Designing a minibinder for a UPF0033 domain-containing protein

The target is a UPF0033 domain-containing protein from Betaproteobacteria.

Target sequence: MSEPHSDETLDVIGLNCPMPILRAKKALAAMEAGKILKVLATDKNAPDDFAAFCRQTGHQLLQVHNGEDGVMQMWVKHR

Starting binder sequence: NKKKKKKKKKKGHGGNPFLDRIADILEEIVDILEDRMERIYKLIKRIEREASKGDRRRAERIIRILRRIIFRLFRIVQILDRIIERIDAAMA

Computed backbone of the complex, before any changes:
């Protein structure tokens, strides 16, 4: 009810760098421009990695939410 | 897992056919490298599983080598993606 809109969800819980980025790149490549990918990750480097990835690709990192359960949620908008 | 759809950039508007072919080849190479990264990662996970049952020291050495390979492949993919983007921009 209160979380941001997303069009697709990518579960990369338990994956270590650089695999979350690789998976997100593949998922985004299958999505249309303007669509939003929600990413679930546990690698502590993921927020920084996704910020750099979005900077490099032109995608937009809309929000990062660090859950108390150790699962980070990231919303990435396809350029 | 193969990529089946065209990327977001359009190349059919009177672009340079030679550059189009180069970009396609590079994209195919990227797909291959990414598939290898996935396969190597699965191998790492299998080795981690087996190491919890036995020869941990050898497994850790092998995992370090495999992780180094994944990072090298990732760096190559990043370079190829930048080249592809420059080609696409030149044809826009």
């Amino acid at each position: 009810m209160s979380e941001p809109h997303s069009d697709e969800t990518l579960d990369v819980i338990g994956l270590n760098c650089p695999m979350p980025i690789l998976r997100a790149k593949k998922a985004l490549a299958a999505m249309e421009a303007g669509k939003i990918l929600k990413v679930l990750a546990t690698d502590k480097n993921a927020p920084d990695d996704f910020a750099a990835f979005c900077r490099q690709t032109g995608h937009q990192l809309l929000q990062v939410h660090n859950g108390e359960d150790g699962v980070m949620q990231m919303w990435v908008k396809h350029r | 897992n193969k990529k089946k759809k065209k990327k977001k950039k359009k190349k059919g508007h009177g672009g340079n056919p030679f550059l189009d072919r180069i970009a396609d080849i590079l994209e195919e190479i990227v797909d291959i490298l990414e598939d290898r990264m996935e396969r190597i990662y699965k191998l790492i996970k299998r080795i981690e599983r087996e190491a919890s049952k036995g020869d941990r020291r050898r497994a850790e050495r092998i995992i370090r080598i495999l992780r180094r390979i994944i990072f090298r492949l990732f760096r190559i993919v990043q370079i190829l993606d930048r080249i592809i983007e420059r080609i696409d921009a030149a044809m826009a």

All structures and effects on binding described here are a prediction model's presumably reasonable guesses, and none has been measured.

1. What happens when the starting binder, our first parent, receives E38→D, R67→W and F74→A? Predicted affinity decreases sharply, so the parent stays. In helix 1, E38 lies against the target's M19, L22 and R23 and forms salt bridges with R23 and K26. Aspartate keeps the charge but holds no steady contact, perhaps because it is shorter. In helix 2, W67 trades a hydrogen bond to the target's C17 backbone for the P18 and I21 contacts that F74 had, while A74 meets L22. The binder also sits differently, making blame hard to assign.

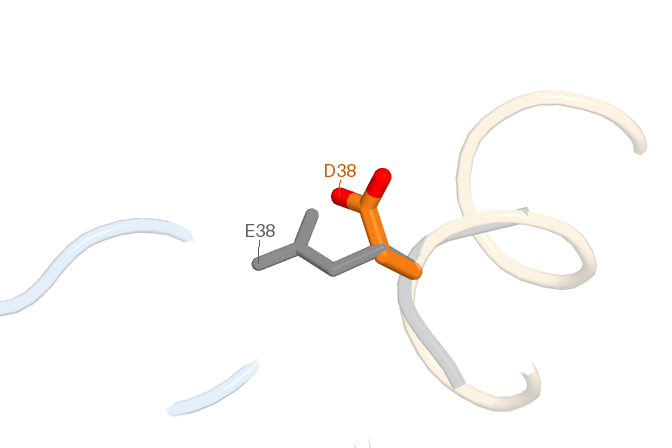
E38→D, with the old binder laid onto the new pose; close-ups show old side chains in gray, new ones in orange and target residues, when near enough, in blue. Throughout, dashed lines are the polar contacts of just the one model drawn; the description keeps to bonds found in a majority of the models.

2. Do K6→P and K8→R, in the binder's N-terminal loop, make a difference? Predicted binding is essentially unchanged, and neither mutation is kept. Neither position has a lasting contact with the target before or after.

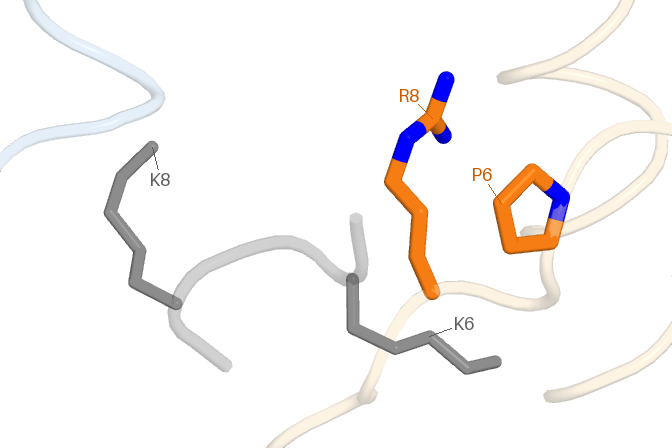
K6→P and K8→R, with the old binder laid onto the new pose and no target residue near enough to draw.

3. How does the binder fare with K9→Y, E38→Y and F74→I? It is predicted to bind far more weakly and is set aside. Y9 removes a positive charge near the target's R79, but Y38 gives up the salt bridges and touches only target M19, while I74 keeps target I21 and loses P18. The pose shifts, and binder Y41 loses its hydrogen bond to the target's N16 backbone.

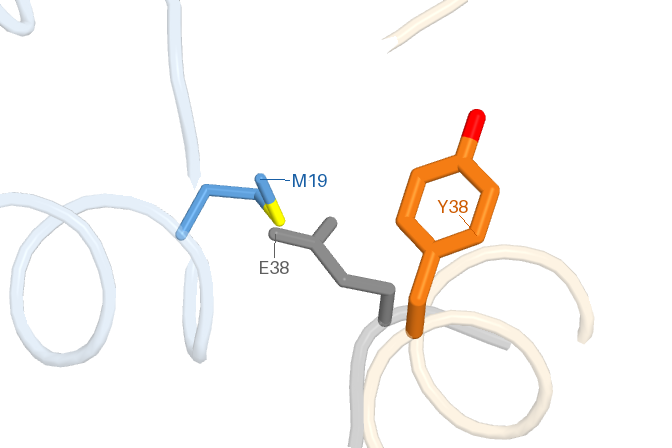
E38→Y beside target M19, with the old binder laid onto the new pose.

4. What follows from K3→M, E38→Q and F71→W? The trio is predicted to destabilize the complex greatly and is dropped. Glutamine is about the size of glutamate but uncharged, and it only grazes the target's M19, L22 and K26, which suggests that the charge matters. In the shifted pose, W71 retains the target's C17 and P18 and adds D49. Loop position 3 stays free of steady contacts.

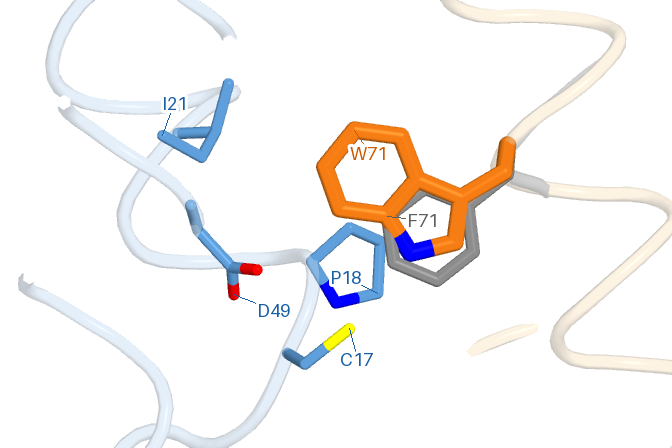
F71→W with target C17, P18, I21 and D49, the old binder laid onto the new pose.

5. What if E38→I and F71→L put aliphatic side chains on both helices? Predicted affinity falls steeply, and the parent stands. Isoleucine rests against the target's M19 but cannot pair with the charges of R23 or K26. L71 loses the phenylalanine's hold on target C17 and P18, so either mutation could contribute.

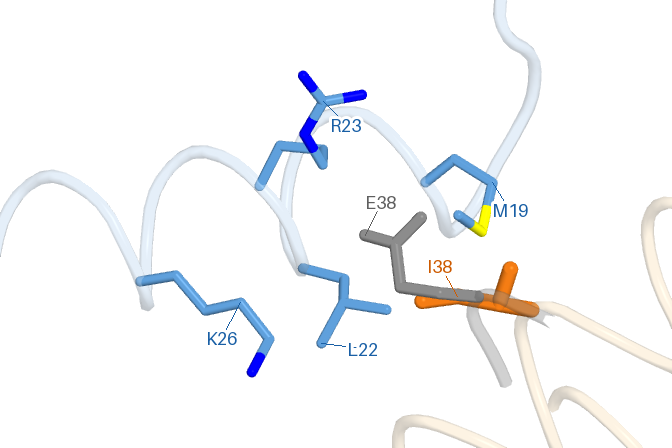
E38→I with target M19, L22, R23 and K26.

6. How do the hydrophobic mutations K5→I, M37→F and E38→W play out? They are predicted to impair binding severely and are discarded. In the parent, K5 touches the target's A30, M37 touches its L22, and E38 supplies salt bridges. The variant cannot be placed reliably on the target, so its contacts offer no explanation.

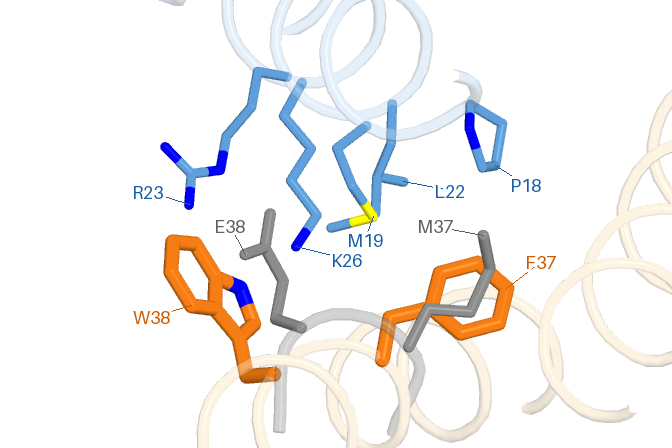
E38→W and M37→F, laid onto the parent's pose, with target P18, M19, L22, R23 and K26.

7. What comes of K7→R, F71→M and R82→I? Predicted affinity increases, and this variant becomes the parent. Flexible, nonpolar M71 preserves the contacts with target C17 and P18. Farther along helix 2, I82 settles against the target's Q56, which arginine only brushed. Binder M37 gains target P18, while E38 lies less closely against target R23 but keeps the salt bridge. Position 7 has no steady contact, so the helix mutations are the likelier cause, though neither is tested alone.

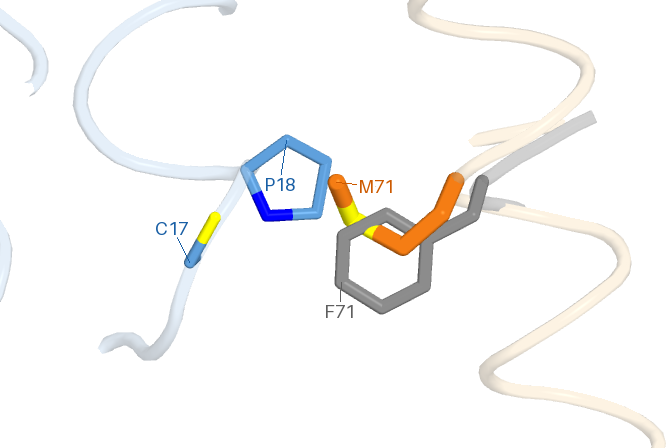
F71→M with target C17 and P18.

8. How does this parent respond to R7→I and D81→Y? The pair is predicted to destabilize the complex markedly and is not kept. D81, in helix 2, forms a salt bridge with the target's K25. Tyrosine touches that lysine and hydrogen-bonds to it, but apparently cannot replace the charge. The binder also loses contacts with target M19 (from E38), Q56 (from I82) and R79 (from E85). Position 7 remains unengaged.

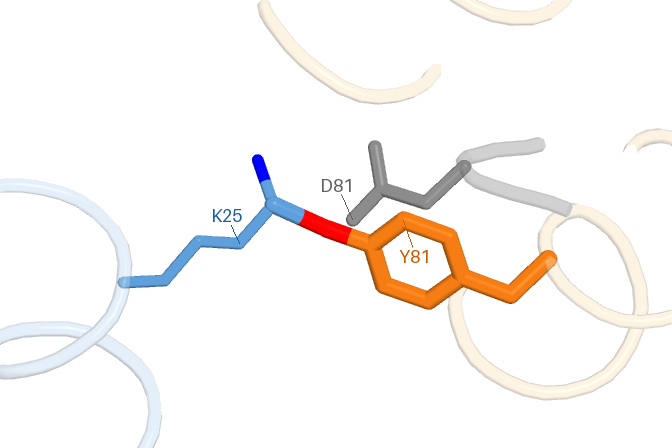
D81→Y with target K25.

9. What is the effect of K45→N and F74→M? Predicted affinity holds about level, and the parent is retained. N45, in helix 1, gives up only faint contacts with the target's G14 and N16. M74 keeps target P18 and exchanges I21 for L22, suggesting that another sizeable nonpolar side chain can serve here. Binder V77 gains contact with target K25 as M37 loses target P18.

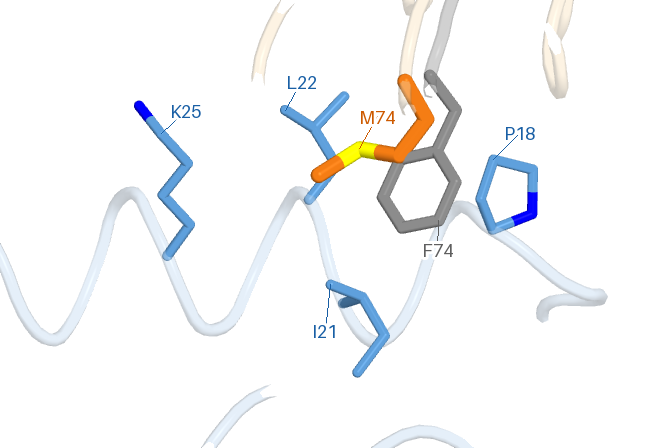
F74→M with target P18, I21, L22 and K25.

10. Where do M37→Y and V77→E lead? The variant is predicted to bind more weakly and is left behind. Y37 adds the target's M19 to its P18 and L22 contacts, and E77 turns a glancing contact with target K25 into a salt bridge. These apparent gains do not explain the result.

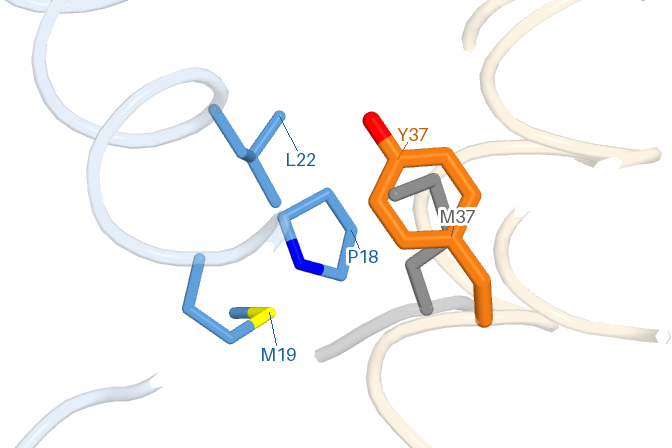
M37→Y with target P18, M19 and L22.

11. What about R7→P, E38→S and I82→L? Predicted affinity decreases greatly, so none is carried forward. Position 7 still has no steady partner and L82 keeps the target's Q56, which points to S38 as the probable cause. Short and neutral, it loses the salt bridges to target R23 and K26 and merely skims M19 and L22. Binder M37 also loses target P18.

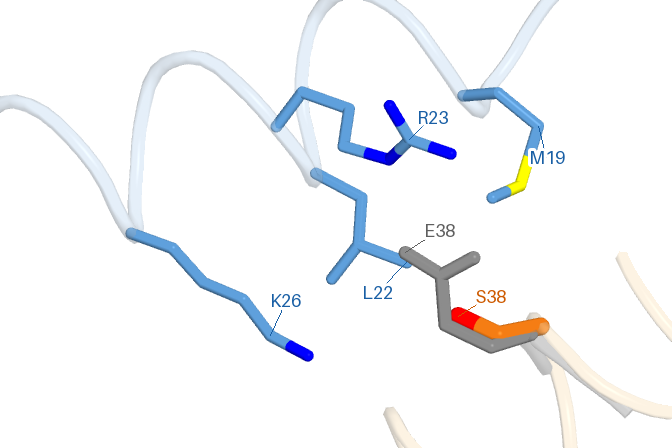
E38→S with target M19, L22, R23 and K26.

12. Do K9→A, Y41→H and V77→I change the picture? The variant is predicted to bind about as tightly as the parent, which stays. Y41, in helix 1, touches the target's L15 and M19 and hydrogen-bonds to its N16 backbone. The smaller histidine keeps only M19, so the other contacts seem dispensable. Position 9 remains unengaged, position 77 still only grazes target K25, and binder I82 loses target Q56.

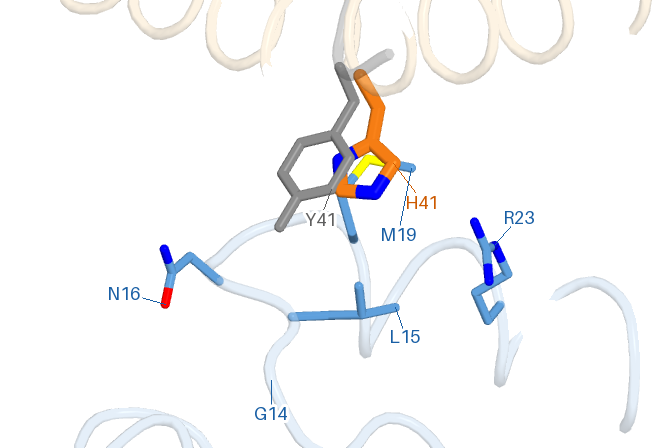
Y41→H with target G14, L15, N16, M19 and R23.

13. What happens when E34→A and E85→Y remove a negative charge from each helix? They are predicted to stabilize the complex, giving a new parent. A34 surrenders a salt bridge to the target's K25 and contact with K26, and only brushes L22. Y85 replaces a salt bridge to target R79 with contact across T57, G58 and R79, a surface that may suit a broad ring. As the pose shifts, binder Q78 meets target Q56 and D81 meets target T57. Binder E38 settles against target R23 but lets go of L22 and K26, and binder Y41 loses its hydrogen bond. The gain cannot be assigned to either mutation alone.

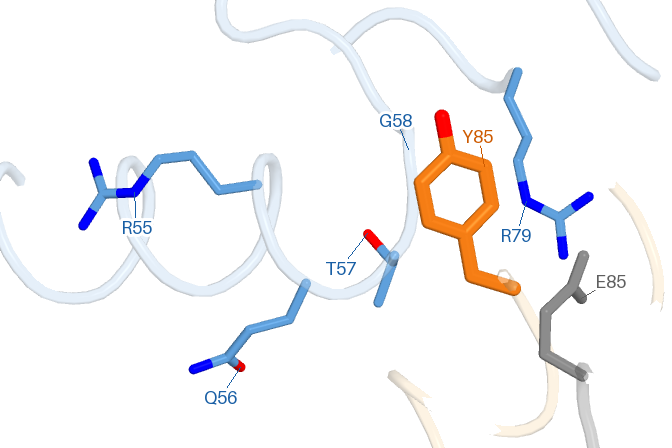
E85→Y with target R55, Q56, T57, G58 and R79.

14. Does altering the loop with K2→P, K6→P and K8→R matter? Predicted affinity scarcely moves, and the parent is kept. P6 comes lightly against the target's A29, while positions 2 and 8 still find no steady partner.

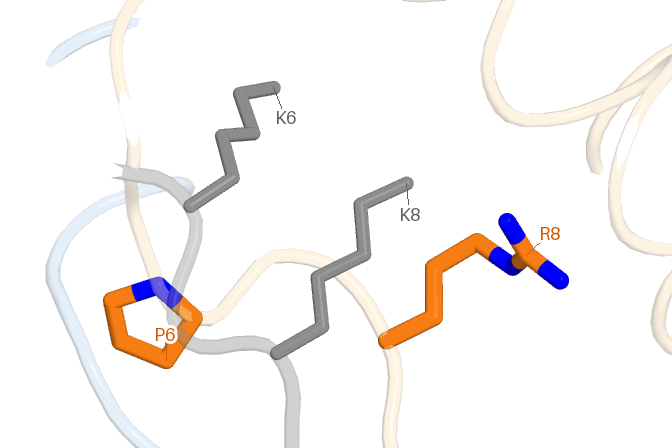
K8→R and K6→P, with the old binder laid onto the new pose and no target residue near enough to draw.

15. How does a variant with K4→A, Y41→H and D88→E compare? The complex is predicted to be about as stable, and the mutations are not adopted. H41 again keeps the target's M19 and loses L15. Near the end of helix 2, E88 preserves the aspartate's salt bridge to target R79, so either acid appears to fit. Position 4 has no lasting contact in either form.

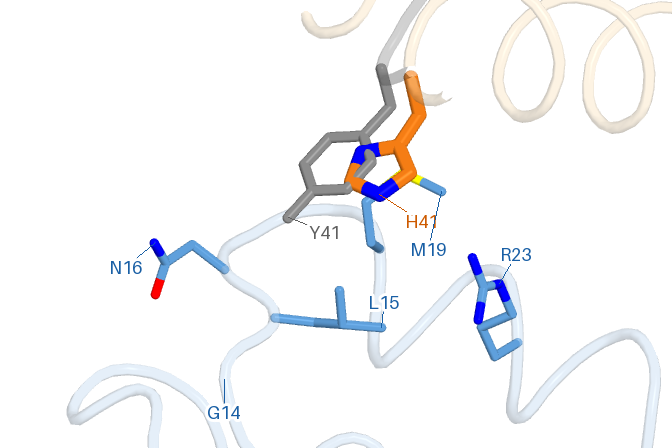
Y41→H beside target G14, L15, N16, M19 and R23.

16. What do K4→L and I84→K do? They leave predicted binding much as it was, and the parent remains. Neither original residue holds the target steadily, nor does L4. K84, in helix 2, brings a positive charge near the target's R79, but perhaps flexibility and surrounding water soften the repulsion.

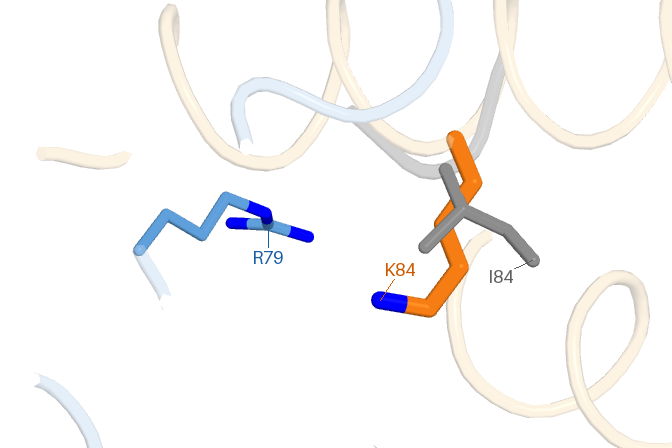
I84→K with target R79.

17. What results from K11→V, Q78→N and D81→P? They are predicted to impair binding heavily and are rejected. V11 loses a faint contact with target R79, and the shorter N78 only skims target Q56 and K25. P81 loses the salt bridge to target K25 and the contact with T57, and proline may also distort the helix. Farther along, binder Y85 loses target T57 and G58, and D88 loses its bridge to target R79.

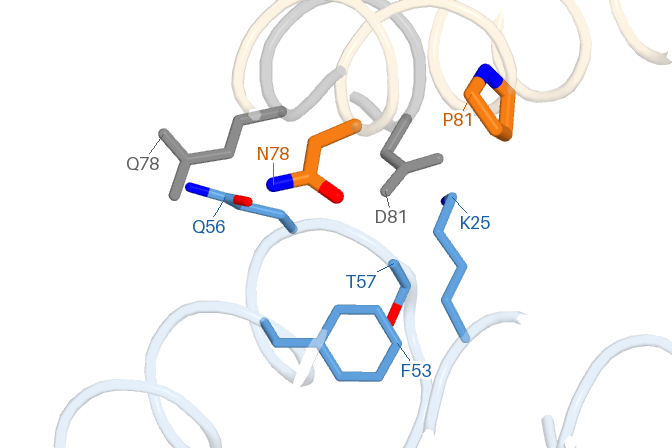
D81→P and Q78→N with target K25, F53, Q56 and T57.

18. How does the binder take K11→I, F74→I and D81→L? It is predicted to bind far more weakly, so the parent stays. No dependable pose emerges, leaving the new contacts unknown. The mutations remove the ring that covers target P18 and I21 and the charge that pairs with target K25, plausibly greater losses than K11's light touch on target R79.

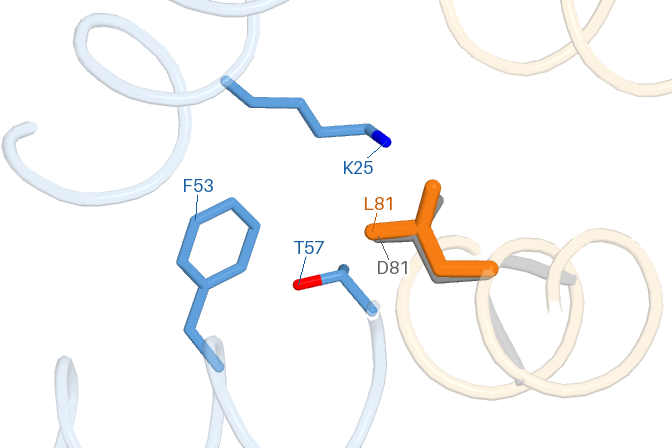
D81→L, laid onto the parent's pose, with target K25, F53 and T57.

The best design is the parent from step 13, carrying K7→R, E34→A, F71→M, R82→I and E85→Y. It is predicted to bind more tightly than the starting binder, and its interface is modelled with confidence.

Final binder sequence: NKKKKKRKKKKGHGGNPFLDRIADILEEIVDILADRMERIYKLIKRIEREASKGDRRRAERIIRILRRIIMRLFRIVQILDIIIYRIDAAMA

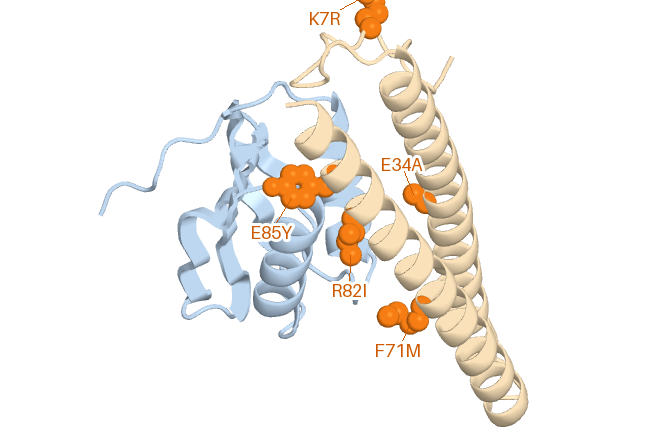
The whole final complex, with the target in pale blue, the binder in pale orange and side chains that differ from the start as orange spheres.

The predictions favor a binder with glutamate at 38, facing the target's R23, and aspartate at 81, facing its K25. They also favor sizeable nonpolar side chains over the target's C17, P18, I21 and L22, supplied by binder M37, I70, M71 and F74, with methionine tolerated at 74. Tyrosine or histidine at 41 covers target M19, and binder V30 and V77 lie against target K25. Toward the end of helix 2, the favored design sets Q78 and I82 against target Q56, a tyrosine at 85 across target T57, G58 and R79, and either acid at 88 beside that arginine.

The main thing to avoid is replacing binder E38 or D81. Every variant that does so has much lower predicted affinity, even with aspartate at 38, although each also carries other mutations. The combination of Y37 and E77 is disfavored too, and mutations confined to the binder's N-terminal loop make little predicted difference.